# Side-chain substitutions in a minibinder against Bsr6466

The target was the Bsr6466 protein from Nitrobacteraceae.

Target sequence: MGDVVADSKVDFGARAALYKWPSLANQRRPDRESYQVSEGTLDECISAFMDKPAATRHLYEIRTAAQPPLVTDILSPEHVIELSRLREFL

Starting binder sequence: MAEREISSRETRRIFRKYFREADREVRRIFRRNRRITEEGKEALKELLMSILQRAMEKAEREIGNDPSAQNLLNIMAMRPYYKVLKEVKRLN

All structures and effects described here were predicted by computation at the binding interface, and none was measured.

## Round 1: K86R

For predicted binding to the target, K86R was beneficial, and the variant became the running best. Lys86, in binder helix 3, had hydrogen-bonded to the backbone of target Phe89. Arginine kept that bond and also packed against Phe89, which may have outweighed the loss of packing between binder Ile75 and target His79.

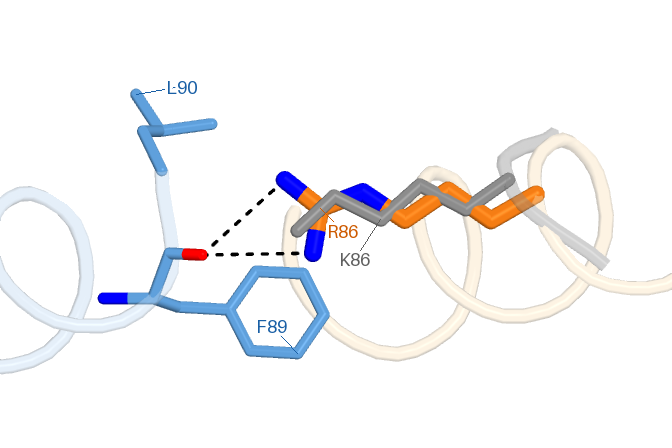
K86R beside target Phe89 and Leu90, with the old side chain gray, the new one orange and target residues blue. Each close-up shows one of several predicted models, with close polar atoms joined by dashes; the discussion ignores those that don't recur across predictions.

## Round 2: N71S, M76L, M78E, R79Q

Together, N71S, M76L, M78E and R79Q severely compromised predicted affinity and were discarded. The variant could not be placed reliably on the target. All four helix 3 positions had made contact, with Met78 lying against target Val5, Ser8, Leu70 and Leu86. Burying a carboxylate in that largely nonpolar patch was one plausible cost.

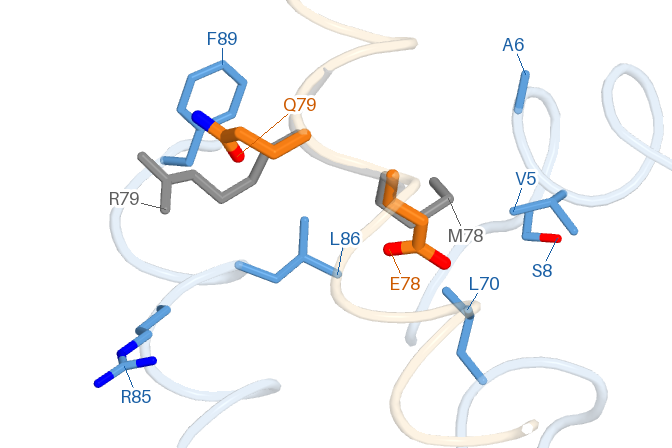
M78E and R79Q, superimposed on the earlier pose, with target Val5, Leu70, Leu86 and Phe89.

## Round 3: S68T, I75V, R86Q

In the model, combining S68T, I75V and R86Q in helix 3 was detrimental to binding, and the running best stood. Thr68 lost serine's backbone hydrogen bond to target His79, and Gln86 only grazed target Phe89. The smaller Val75 still reached target Leu70, Glu82, Leu83 and Leu86. A new salt bridge from binder Arg12 to target Glu78 apparently did not compensate.

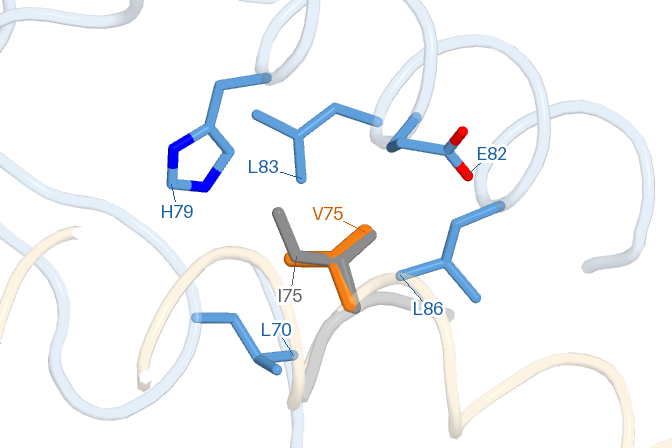
I75V among target Leu70, Glu82, Leu83 and Leu86.

## Round 4: R12S, L72A, M78L, R86E

The set R12S, L72A, M78L and R86E was very harmful to computed binding and was dropped. No credible complex emerged. Arg12, in binder helix 1, had formed a salt bridge with target Glu82, while binder Leu72 had covered target Glu78, His79 and Glu82. Shortening both probably removed support, although branching at position 78 or charge reversal at 86 could also have mattered.

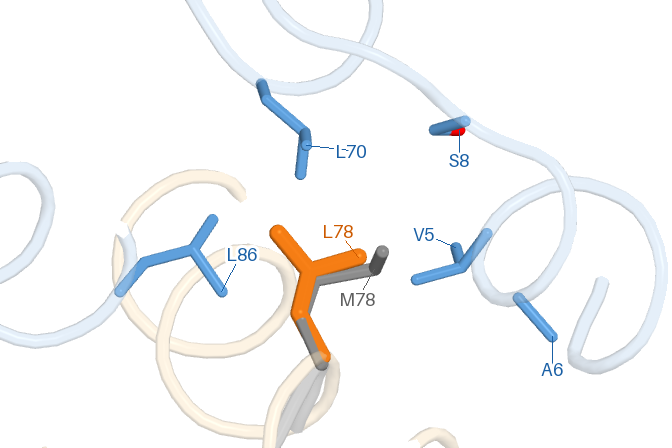
M78L, overlaid on the earlier pose, with target Val5, Ser8, Leu70 and Leu86.

## Round 5: N74A

The N74A substitution left predicted affinity about the same and was not adopted. Asn74, in binder helix 3, had only skimmed target Val5, Pro69 and Leu70, and alanine still brushed Leu70. The amide therefore seemed to contribute little.

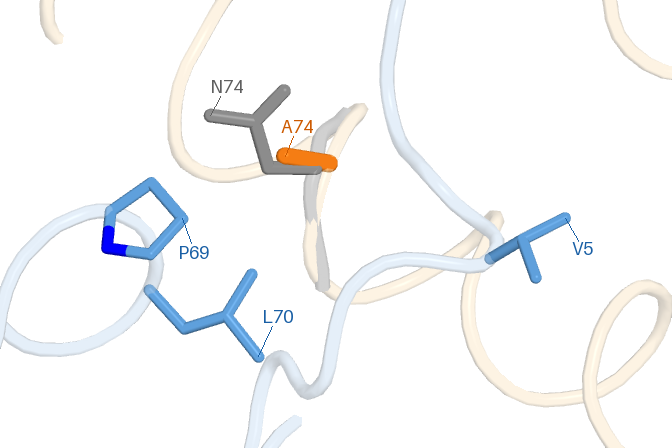
N74A near target Val5, Pro69 and Leu70.

## Round 6: M78N

For modelled binding, M78N was strongly detrimental, and methionine stayed. This change alone left the binder without a dependable placement. Asparagine is shorter and more polar than methionine, so it probably could not fill the hydrophobic patch formed by target Val5, Leu70 and Leu86.

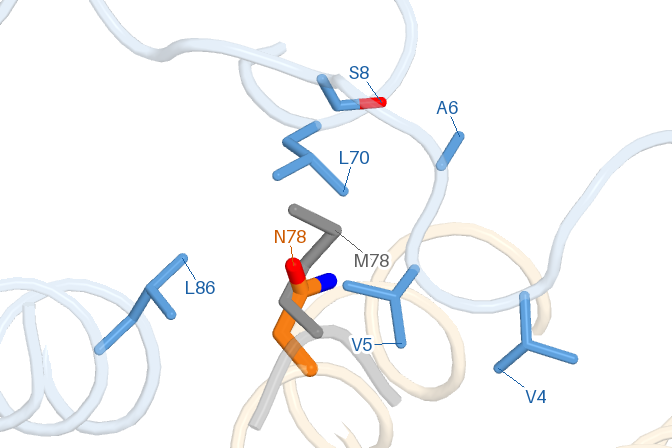
M78N with target Val5, Ser8, Leu70 and Leu86.

## Round 7: E21D, D23I, N71S

The combination of E21D, D23I and N71S was harmful to predicted binding and was set aside. Binder Asn71 had hydrogen-bonded to target His79 and the backbone of Pro69 and Leu70, whereas serine retained only the Leu70 bond. Binder Met78 also lost contact with target Ser8. Positions 21 and 23, in helix 1, had no persistent target contact before or after, though indirect effects remained possible.

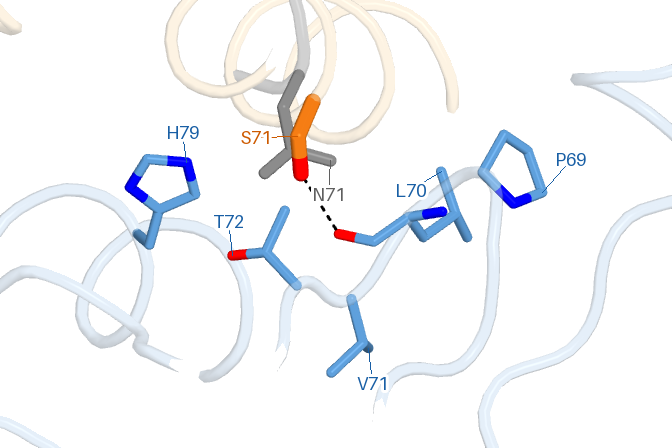
N71S beside target Pro69, Leu70 and His79.

## Round 8: R12L, Q53M, R79F

Introducing R12L, Q53M and R79F sharply reduced expected affinity, leaving the running best unchanged. Leucine could not reproduce the salt bridge from binder Arg12 to target Glu82. Gln53, in helix 2, had rested on target Gly2, and Arg79, in helix 3, on target Phe89. Without a trustworthy model of the new complex, the cause remained unresolved.

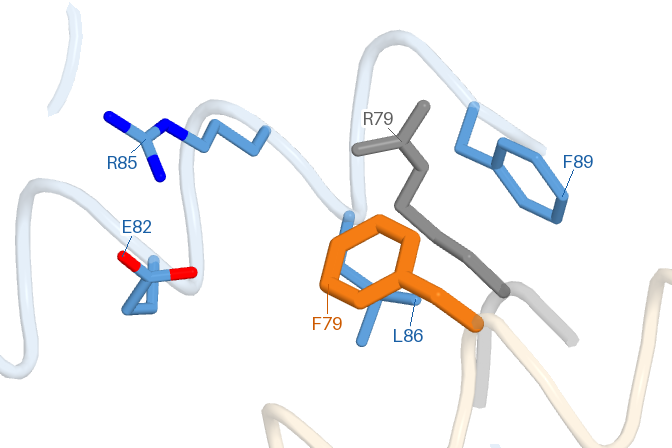
R79F with target Glu82, Arg85, Leu86 and Phe89.

## Round 9: N71A, L72E, N74G, K83A

For computed binding, the helix 3 set N71A, L72E, N74G and K83A was highly detrimental and was rejected. The binder's position became uncertain. Glutamate at 72 would have faced target Glu78 and Glu82, suggesting charge repulsion, and glycine at 74 may have destabilized the helix. Binder Lys83 had made only marginal contact with target Phe89.

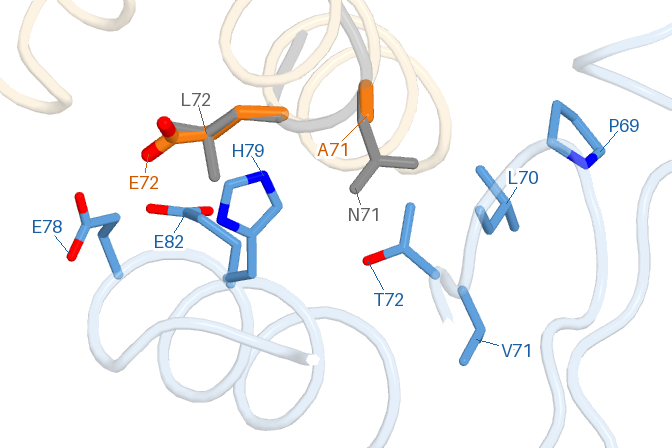
N71A and L72E, mapped onto the earlier pose, with target Leu70, Glu78, His79 and Glu82.

## Round 10: R12M, N71Q, I75L, Y82L

Jointly, R12M, N71Q, I75L and Y82L were harmful to modelled binding, and none was kept. Met12 gave up the salt bridge to target Glu82, and Gln71 hydrogen-bonded only to the backbone of target Pro69. Leu75 gained target His79 but lost Leu70 and Leu86. Binder Tyr82 had bonded to the backbone of target Ser8 and covered Leu86, Phe89 and Leu90, whereas leucine reached only Phe89. Poorer coverage of the target's leucines may have contributed.

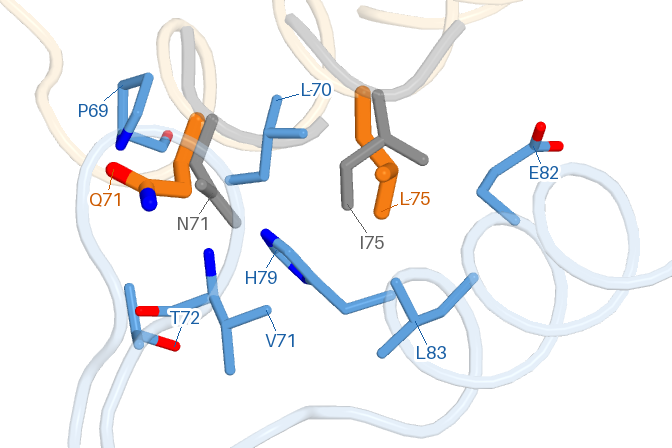
N71Q and I75L with target Pro69, Thr72, His79, Glu82 and Leu83.

## Round 11: T37S

The T37S substitution had little effect on predicted affinity, and the running best was retained. Neither threonine nor serine at this binder loop position made lasting contact with the target, consistent with the missing methyl group mattering little.

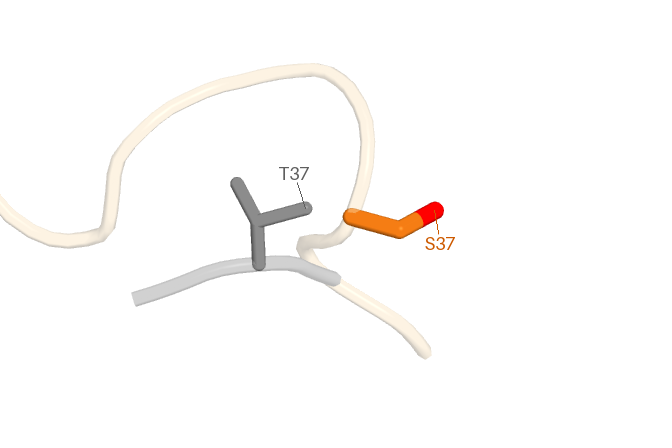
T37S, with no target residue near enough to be drawn.

## Round 12: I75M, R79E, K83Y

In the prediction, I75M, R79E and K83Y were together very detrimental to binding and were discarded. No bound arrangement was well defined. Methionine may have fitted less snugly than Ile75 among target Leu70, Leu83 and Leu86, while glutamate at 79 would have brought negative charge near target Glu82. The effect of the bulkier Tyr83 could not be separated.

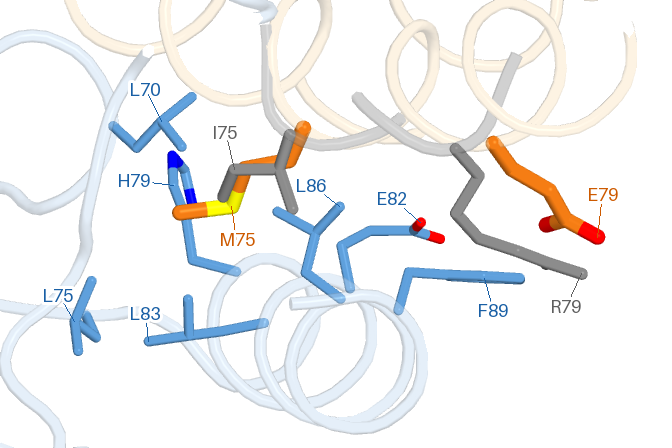
I75M and R79E with target Leu70, Glu82, Leu83, Leu86 and Phe89.

## Round 13: M49Q, N71A, N74A

For predicted binding, M49Q, N71A and N74A were jointly beneficial, and all entered the running best. Gln49, in helix 2, lost methionine's faint contact with target Ala6, and both alanines touched the target only lightly. The Asn71 hydrogen bonds disappeared, but binder Ser68 gained one to target His79. Smaller side chains may have let helix 3 settle more favorably, although the contacts did not fully explain the gain.

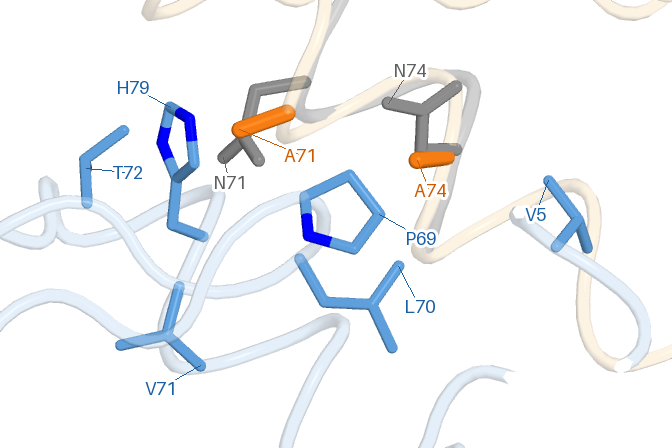
N71A and N74A near target Val5, Pro69, Leu70 and His79.

## Round 14: A71V, I75V, R79K, R86F

The substitutions A71V, I75V, R79K and R86F compromised computed affinity and were not carried forward. Val71 pressed against target Thr72 and His79, while binder Ser68 lost its hydrogen bonds to His79, perhaps through crowding. Val75 kept isoleucine's partners with less nonpolar bulk, and Lys79 and Phe86 both remained against target Phe89.

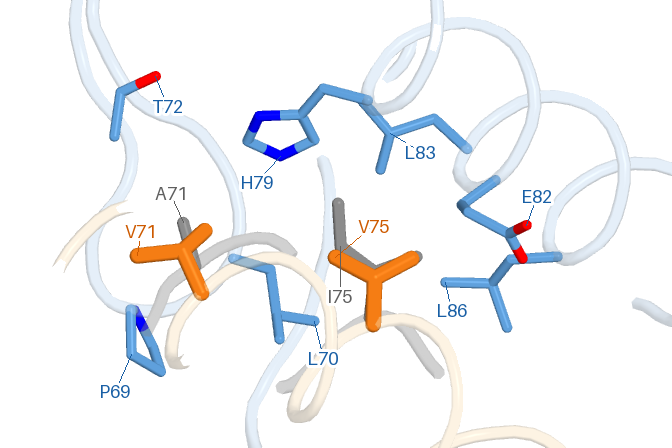
I75V and A71V with target Leu70, Thr72, His79 and Leu83.

## Round 15: A71S, M76Q, K83R

For modelled binding, combining A71S, M76Q and K83R was severely detrimental, so the running best stood. The complex could not be predicted reliably. Binder Met76 had lain against target Glu82, and Ala71 had sat close to target Leu70 and His79. Making both more polar may have raised the cost of burying them, but K83R, near target Phe89, could not be excluded.

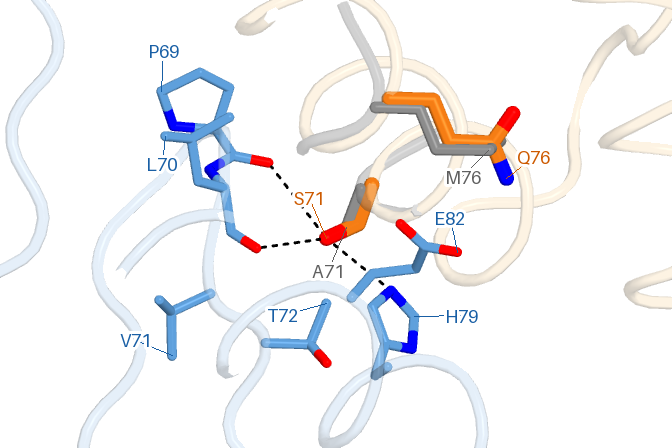
A71S and M76Q with target Leu70, His79 and Glu82.

## Round 16: R12Y, D23L, E60L, P80Y

Taken together, R12Y, D23L, E60L and P80Y were beneficial to predicted binding and gave the new running best. Arg12 had paired with target Glu82 but also lain near the positive target Arg85. Tyrosine hydrogen-bonded to Glu82 and packed against target Glu78, plausibly preserving a polar link without the repulsion.

Leu60, in helix 2, grazed target Met1, while Leu23 and Tyr80 made no steady contact. Elsewhere, binder Arg79 gained packing with target Arg85 and Leu86, binder Tyr82 exchanged target Phe89 for Leu86, and binder Met78 lost target Ser8. No single substitution could be credited.

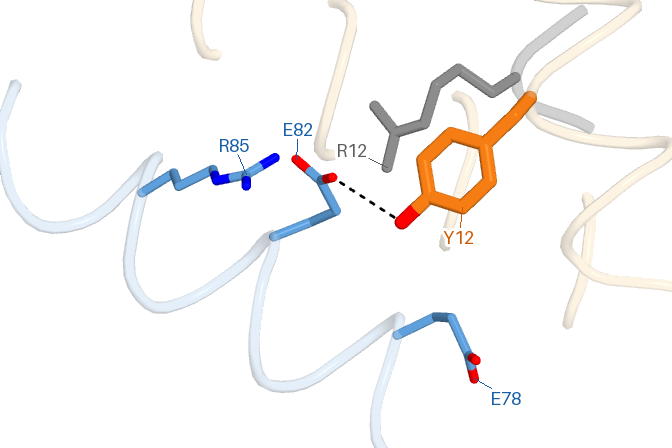
R12Y beside target Glu78, Glu82 and Arg85.

## Round 17: F15S

The F15S substitution greatly weakened predicted affinity and was rejected. Neither residue at this helix 1 position engaged the target steadily, yet helix 3 contacts shifted. Ser68 lost a hydrogen bond to target His79 and Met78 lost target Leu70, despite gains that included a salt bridge from Arg79 to target Glu82. Phe15 may therefore have supported the binder's own fold.

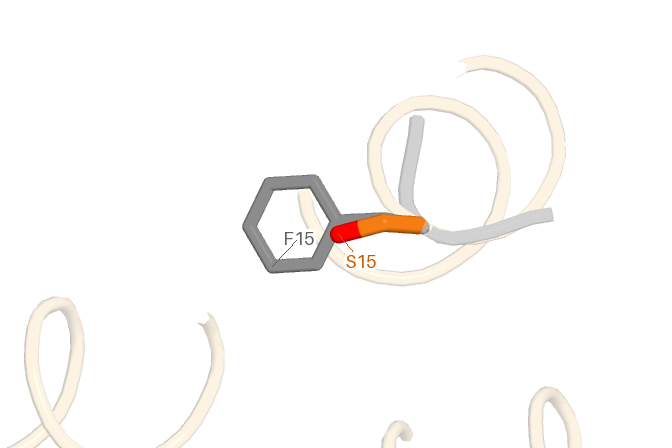
F15S, with no target residue within drawing range.

## Round 18: S68Y, L72N, M78W

For computed binding, S68Y, L72N and M78W were collectively very detrimental and were dropped. Tyr68 traded serine's bonds to target His79 for contacts with Thr72, Asp73 and Ile74, and Asn72 lost leucine's packing against target Glu78 and Glu82. Trp78 still occupied the hydrophobic patch, bonding to the backbone of target Val5 and reaching Leu90. The large rings may have displaced the binder, since its Tyr12 lost the bond to target Glu82 and its Met56 left target Val5.

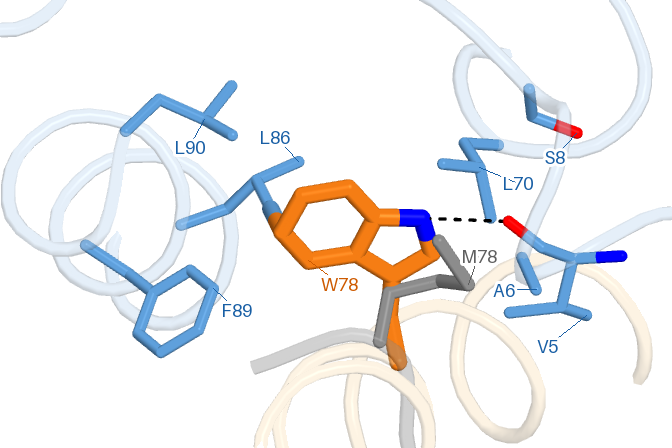
M78W among target Val5, Leu70, Leu86 and Leu90.

## Round 19: Q53V, A74I, I75R

The set Q53V, A74I and I75R was highly harmful to predicted binding and was not adopted. No convincing bound structure resulted. Arginine at 75 would have placed a long, charged side chain among target Leu70, Leu83 and Leu86. Isoleucine at 74 may also have crowded target Val5, and valine lacked the amide with which Gln53 presumably bonded to the backbone of target Gly2.

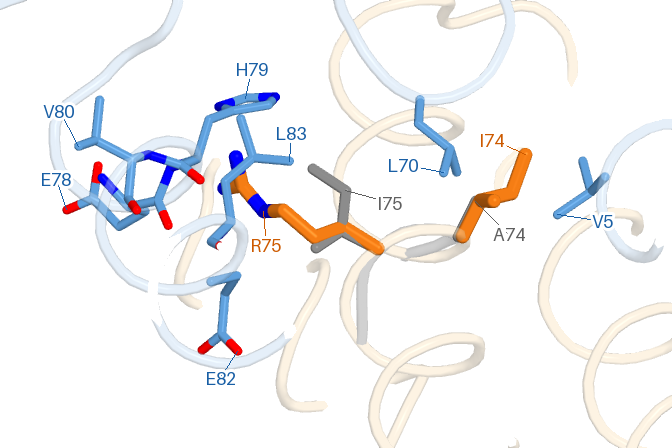
I75R and A74I, superimposed on the earlier pose, with target Val5, Leu70, Glu82 and Leu83.

## The resulting design and the target's preferences

The best design overall came from round 16 and was predicted to bind far better than the start. It carried R12Y, D23L, M49Q, E60L, N71A, N74A, P80Y and K86R.

Final binder sequence: MAEREISSRETYRIFRKYFREALREVRRIFRRNRRITEEGKEALKELLQSILQRAMEKALREIGNDPSAQALLAIMAMRYYYKVLREVKRLN

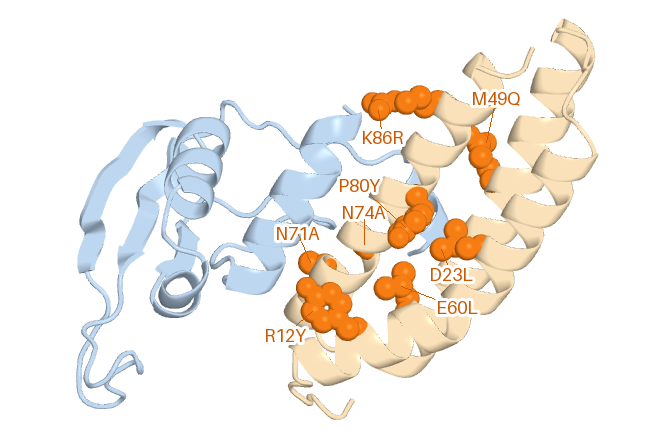
The whole final complex, with the target pale blue, the binder pale orange and side chains differing from the start as orange spheres.

The predictions favored a nonpolar center on binder helix 3, with Ile75 against target Leu70, Leu83 and Leu86, and Met78 against target Val5, Ala6, Leu70 and Leu86. Binder Leu72 and Met76 extended this surface over target Glu82, and binder Tyr82 covered target Leu86 and Leu90. Every variant that altered these positions fared worse, although only Met78 was changed alone.

Around that center, the predictions favored binder Ser68 hydrogen-bonding to target His79, small alanines at 71 and 74, and arginines at 79 and 86 lying against target Phe89. Tyrosine at 12 appeared to suit the mixed charges of target Glu78, Glu82 and Arg85. Of these preferences, only Arg86 was isolated by a single substitution.

The models argued most directly against a short polar residue at binder position 78 and against replacing Phe15 with one. Less directly, they disfavored charge at 72, 75 or 78, and added bulk at 68 or 71 near target His79.